The target is the pyridoxamine 5'-phosphate oxidase-related FMN-binding protein from Desulfovibrionaceae.

Target sequence: MKNGQQLTHCQELIRKCNILVLATSGSDGIHTSLMAYASSADCSEIYMVSSRKSRKWQNLSQNAQVSLLIDDRDGKLSDRRHEIKALTVKGTFVPVTNDAEIKTIKSAIAGTAPAIADAFFGPENSIIRIKADSFQLLSGPQDSFYIDLN

Starting minibinder sequence: MTPEEIAEAWNVPELSFQIAPLKAAILDTQEDARDVAGNKDISEAEKKEDLAFMKKSLEFLRKVLGILQRHHARKKREEDIRLGRPPSDSN

A model of the two together, with the target as the first chain:
Amino acid sequence: MKNGQQLTHCQELIRKCNILVLATSGSDGIHTSLMAYASSADCSEIYMVSSRKSRKWQNLSQNAQVSLLIDDRDGKLSDRRHEIKALTVKGTFVPVTNDAEIKTIKSAIAGTAPAIADAFFGPENSIIRIKADSFQLLSGPQDSFYIDLN
Amino acid sequence: MTPEEIAEAWNVPELSFQIAPLKAAILDTQEDARDVAGNKDISEAEKKEDLAFMKKSLEFLRKVLGILQRHHARKKREEDIRLGRPPSDSN
């Protein structure tokens, strides 16, 4: 019974924020990165850009499973901690396979970060597309919500 | 539009919202450069080419960041004056 409204809260947080922590894993262990991101309109996919020669890309090649952390802590840590929402997105790296998808994702990124859109797409960089598999939303100290999106 | 023209059109919250992903992109590019420099599977010629590109990207990102931060500071100062807020202490 906590489904439709709480799912909307997850989606609102994804749309409200524009940076996240990406956790990837591979043979050398777990790596976390602070990343700018965009999302699909329905928040089912999260988009980032990084070098194909980065450690995070090496990890994604070995293990497509990721965890993303999105939160609205900024400005709330001193006196509004009970209002902080933190969303964990478990997801799967899905390579981008065609030009239509690339064009759509580039438009999403440009709309979210227009000042730097031109810098994202140099020859070394590729799109990291994450399909969301589950959301876990923590709202203050006592409230949690979980949904499997598959 | 130039980055200056874009920054002039944005209000204080919009500038703050755009500064965050720009800082993240700079940090990620720096991390990627360290990864390339330490990658044993890349020839020295390939490393030199990749690092030169990343240096150019960092120069652009830092230039845009400087522009947004200057507009943010100016517009925040103007807002504080309009709202009767005291100037912040040093920087």

All structures and binding effects here are inferred by computation, and none has been measured.

Assuming the binder acquires W10M, the complex is predicted to be about as stable as before. W10 sits in a binder loop and rests against target P114, which methionine only grazes. New packing appears elsewhere, including binder I6 on target A115 and binder Q18 on target P114, and may compensate for the missing ring. The starting design remains the reference, the best so far and the basis for the next step.

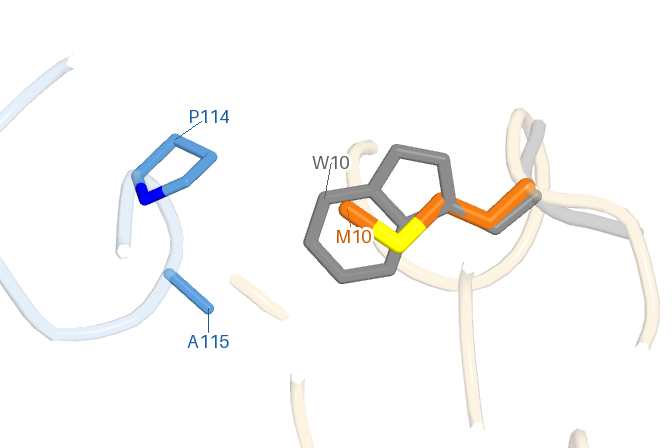
W10M near target P114 and A115, with the old side chain gray, the new one orange and target residues blue. In every panel, a dashed line is a polar contact in that particular model; the discussion ignores those that don't recur across predictions.

The mutation modeled next is D32L, and it appears to impair binding severely. In binder helix 2, D32 hydrogen-bonds to target S50 and the backbone of S51, and forms a salt bridge with target K56. A leucine side chain can do none of this, which probably explains why the variant cannot be placed reliably on the target. D32 stays.

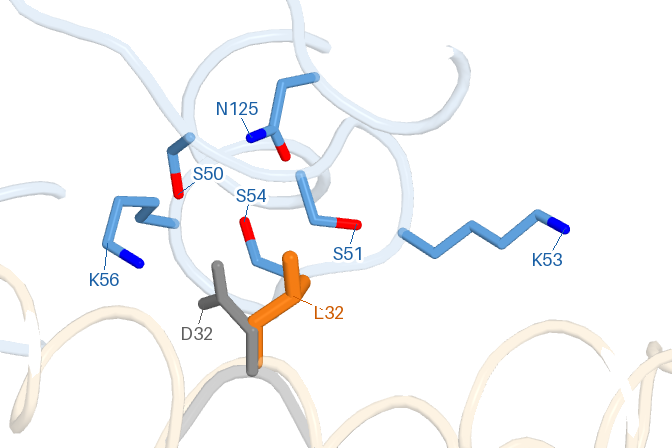
D32L laid onto the reference pose, with target S50, S51 and K56 among the residues shown.

On this prediction, Q18I would make binding weaker. Q18, in binder helix 2, hydrogen-bonds to the backbone of target T112. Isoleucine trades that bond for packing against target A113, while binder I6 picks up target A115. The added nonpolar contact apparently does not repay the lost bond, so the reference keeps glutamine.

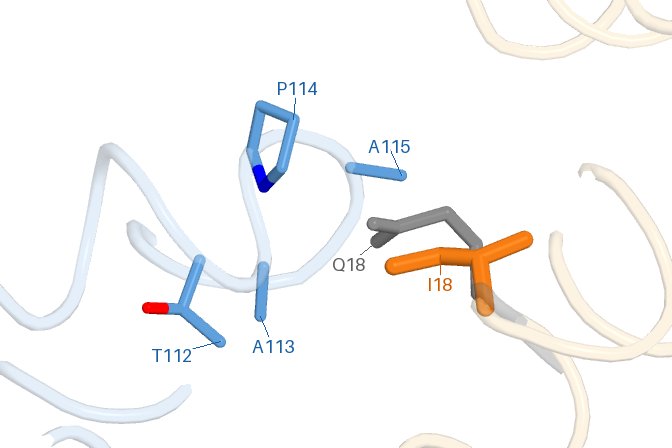
Q18I beside target T112, A113, P114 and A115.

If the binder takes on D50H, the complex is expected to keep roughly the same stability. D50, in binder helix 3, forms a salt bridge with target K53 but also lies near the negative charge of target E124. Histidine touches both and hydrogen-bonds to E124. Losing an attraction while relieving a repulsion may be an even trade, and the reference is unchanged.

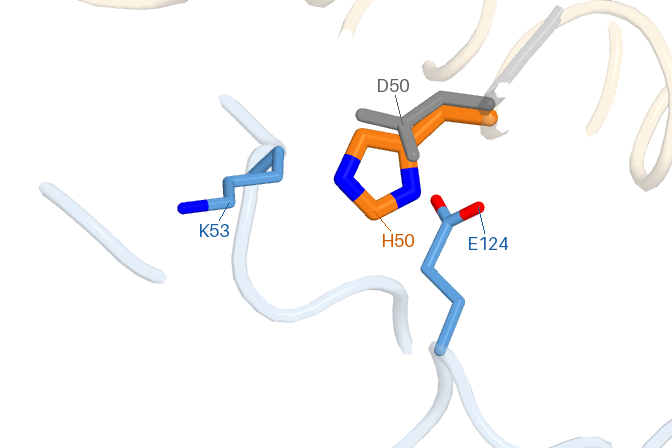
D50H with target K53 and E124.

This step models A24F, which appears to impair binding. A24 in binder helix 2 lies against the target strand residues L34 and M35. Phenylalanine keeps L34 and reaches target I19, but loses M35, and binder A20 loses its own contact with I19. The ring may be too bulky for the helix to sit comfortably here, and it is not kept.

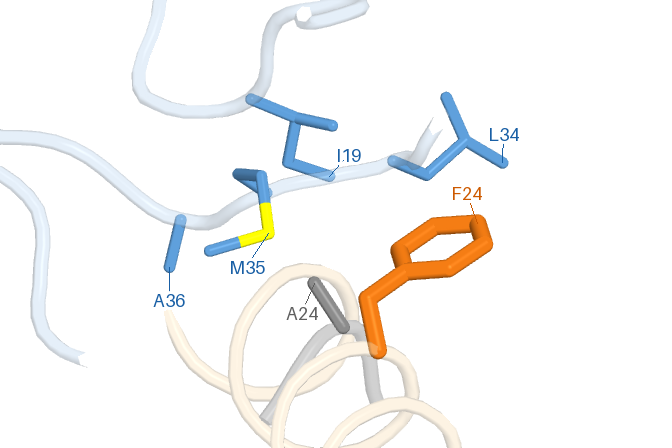
A24F among target I19, L34, M35 and A36.

By this prediction, P21A would make binding stronger. P21 in binder helix 2 rests on target N18 and I19, whereas alanine only brushes these and target A36 and I116, so its own contacts do not explain the gain. Proline lacks the backbone NH that a helix uses for hydrogen bonding, and replacing it may let the helix settle better. Consistent with a shift, binder A24 exchanges target M35 for A36, and binder N39 gains a hydrogen bond to the backbone of target K53. The P21A variant becomes the reference.

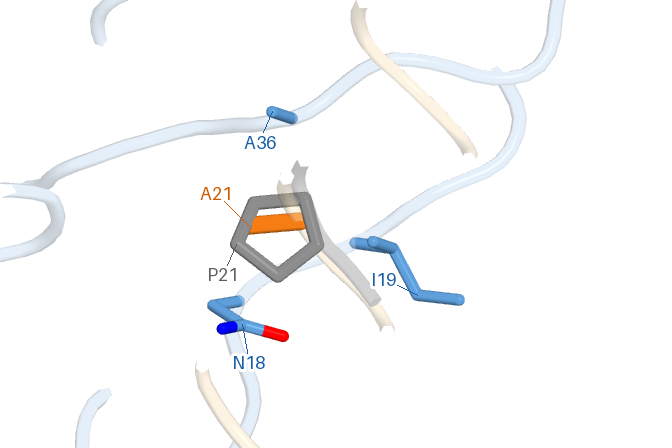
P21A next to target N18, I19 and A36.

Assuming this new reference acquires D32L, the complex is predicted to be far less stable. Leucine again removes the hydrogen bonds to target S50 and S51 and the charge pairing with target K56, and again no dependable bound arrangement emerges. P21A does not seem to reduce the need for this polar anchor, so D32 is retained.

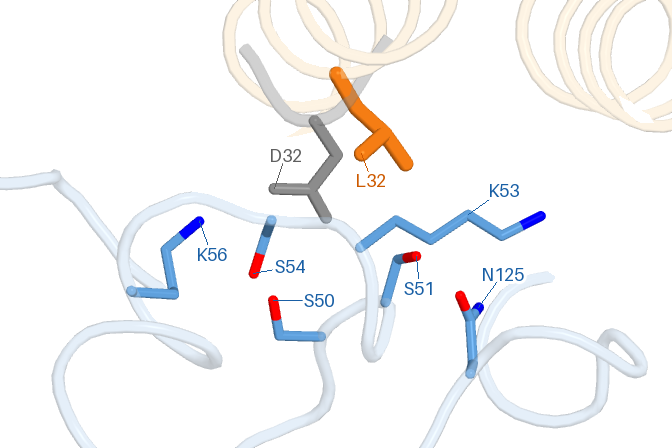
D32L with target S50, S51, K53, S54, K56 and N125.

What is modeled here is A24G, and it appears to weaken binding greatly. The methyl group of binder A24 now nestles against target I19, L34 and A36, while glycine hardly reaches the first two. Glycine also favors helices much less than alanine does. Together with the phenylalanine result, this suggests a spot that needs a side chain, but a small one. Alanine stays.

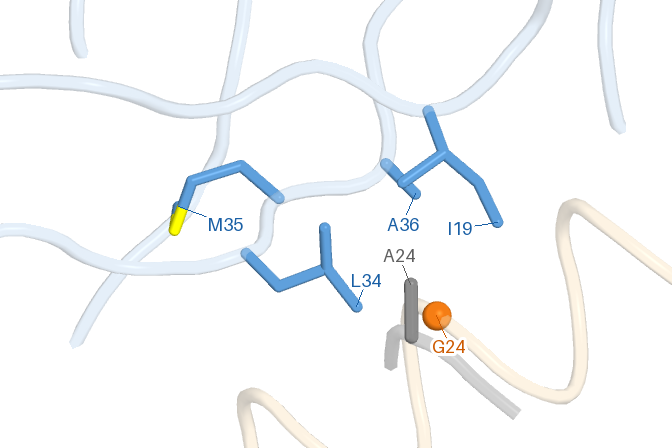
A24G facing target I19, L34, M35 and A36.

As predicted here, Q18E would make binding much weaker. Glutamate contacts target A113 and A115 and hydrogen-bonds to the A115 backbone, but the bond to the target T112 backbone is gone. Binder W10 also loses target A115. Glutamine's side chain can donate a hydrogen bond to a backbone carbonyl, which neither charged glutamate nor isoleucine can, and that may account for both results. Q18 is kept.

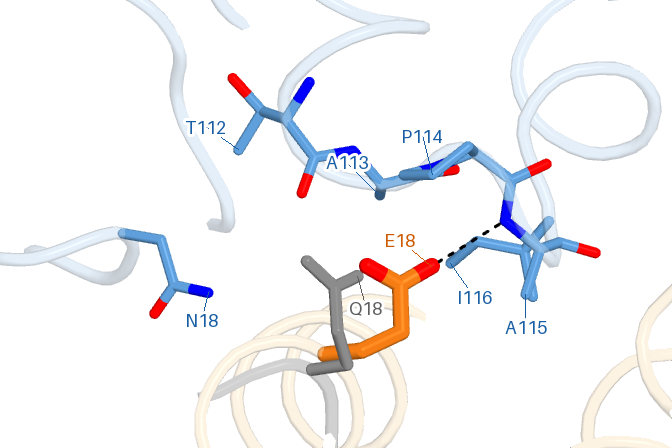
Q18E alongside target N18 and the stretch from T112 to I116.

Should the binder acquire D28N, the complex is expected to be more stable. D28, in binder helix 2, lies against target M35 and forms a salt bridge with target K56. Asparagine preserves the M35 contact and hydrogen-bonds to target S50, K56 and the backbone of V49. An amide both donates and accepts hydrogen bonds, which probably suits this polar pocket better than a carboxylate does. D28N joins P21A in the reference.

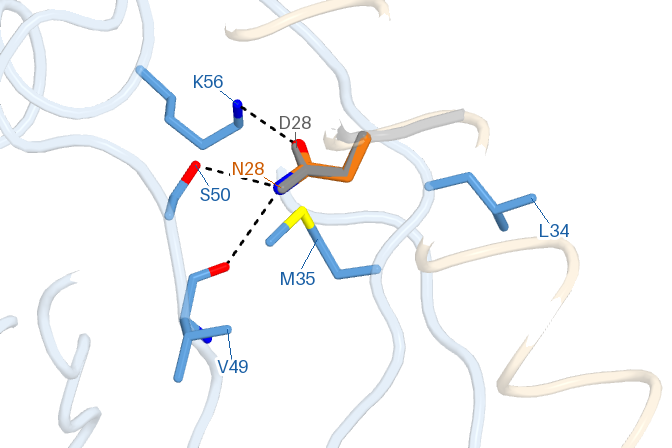
D28N among target L34, M35, V49, S50 and K56.

The modeled mutation in this step is F53N, and it appears to leave binding about the same. F53 in binder helix 3 leans on target P123 and E124, and asparagine still meets both. Binder S57 also gains a hydrogen bond to target E124. The aromatic ring seems dispensable against this loop, but with no clear gain the reference stands.

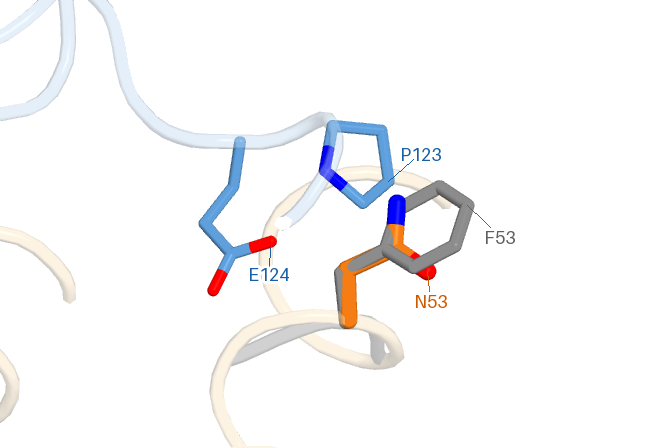
F53N beside target P123 and E124.

On this prediction, R62K would make binding essentially no different. Neither arginine nor lysine makes lasting contact with the target from this position in binder helix 3, and the swap preserves the positive charge. The mutation is not carried forward.

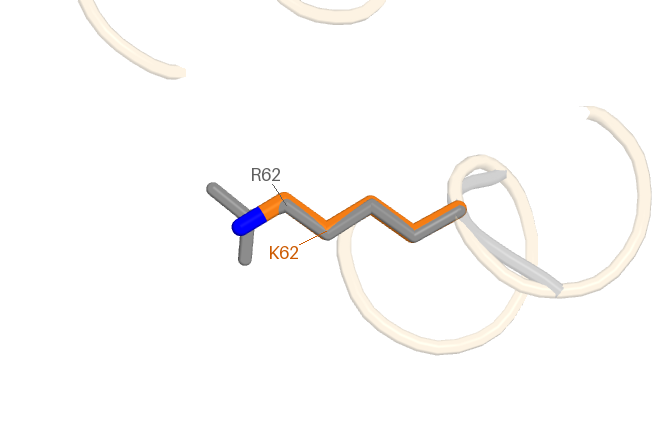
R62K, with no target residue close enough to be drawn.

Assuming the binder picks up A25Y, the computed complex is about as stable as the reference. A25 in binder helix 2 touches target F120, and tyrosine extends to target A36, V49 and I116 as well. The contacts do not explain why the extra packing brings no benefit, although burying a hydroxyl can carry a cost. The reference keeps A25.

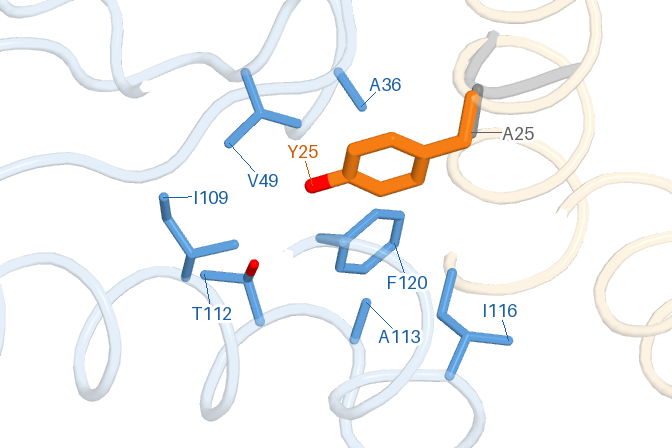
A25Y with target residues including A36, V49, I116 and F120.

Here the model carries A20I, which appears to leave binding largely unaffected. A20 in binder helix 2 only skims target N18 and I19, while isoleucine makes fuller contact with I19. That hydrophobic pairing may be too peripheral to matter, or offset by isoleucine's lower preference for helices. A20 remains.

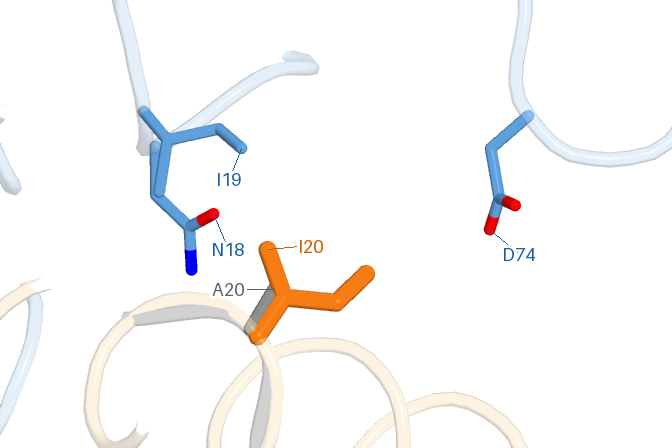
A20I near target N18, I19 and D74.

According to the prediction, F53V would make little difference to binding. Valine holds on to target P123 and E124. Binder S57 again hydrogen-bonds to target E124, while binder F60 slips off target I116. With phenylalanine, asparagine and valine all faring alike, binder position 53 looks tolerant in both size and polarity. The reference does not change.

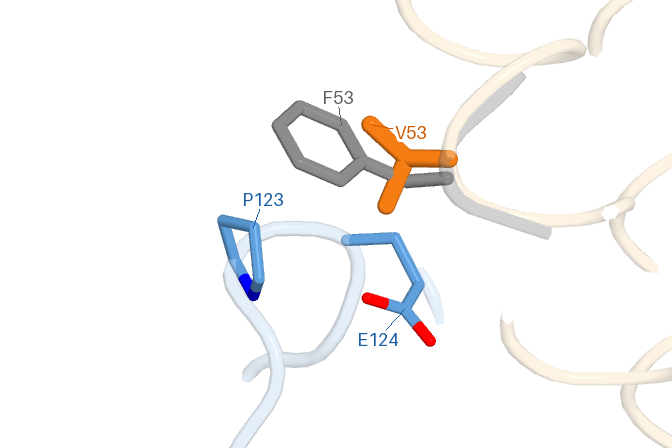
F53V against target P123 and E124.

If the binder acquires D50Y, the complex is predicted to be about as stable as before. Tyrosine gives up the salt bridge to target K53 but lies against both K53 and target E124. As with histidine, contact from a ring may substitute for the charge pair, and the reference retains D50.

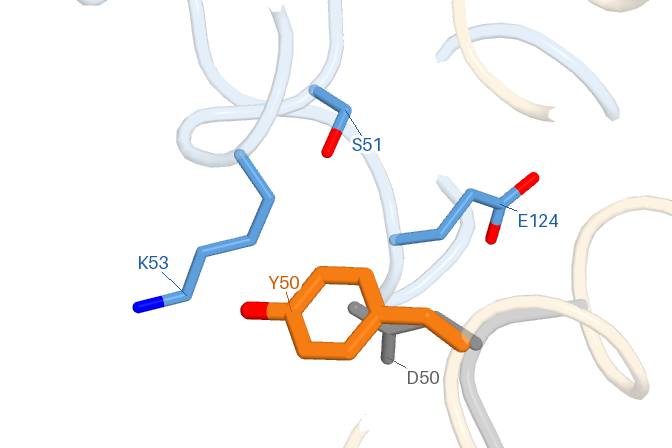
D50Y with target S51, K53 and E124.

The best design overall carries P21A and D28N. It is predicted to bind far better than the start, and its interface is modeled with confidence.

Final sequence: MTPEEIAEAWNVPELSFQIAALKAAILNTQEDARDVAGNKDISEAEKKEDLAFMKKSLEFLRKVLGILQRHHARKKREEDIRLGRPPSDSN

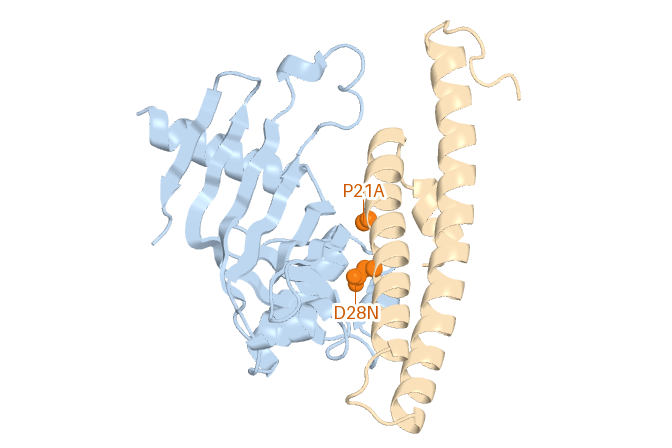
The whole final complex, with the target pale blue, the binder pale orange and the side chains changed by P21A and D28N as orange spheres.

For this target, the predictions favor an interface carried by binder helix 2. They prefer aspartate at 32 and asparagine at 28 to bond with the target patch of V49, S50, S51 and K56, and glutamine at 18 to reach the target T112 backbone. Between those anchors, they favor alanine over proline at 21, and alanine at 24 for a close fit against target I19, L34 and A36.

Binder positions 10, 20, 25, 50, 53 and 62 accept the mutations tried with little predicted effect, so extra contact alone is no promise of improvement. Binder F17, E31, D35 and E46 also engage the target, as do L22, F60, L61 and V64 around target I116, but their importance is untested.

The predictions argue most strongly against leucine at binder position 32, glycine at 24 and glutamate at 18, and also against isoleucine at 18 and phenylalanine at 24.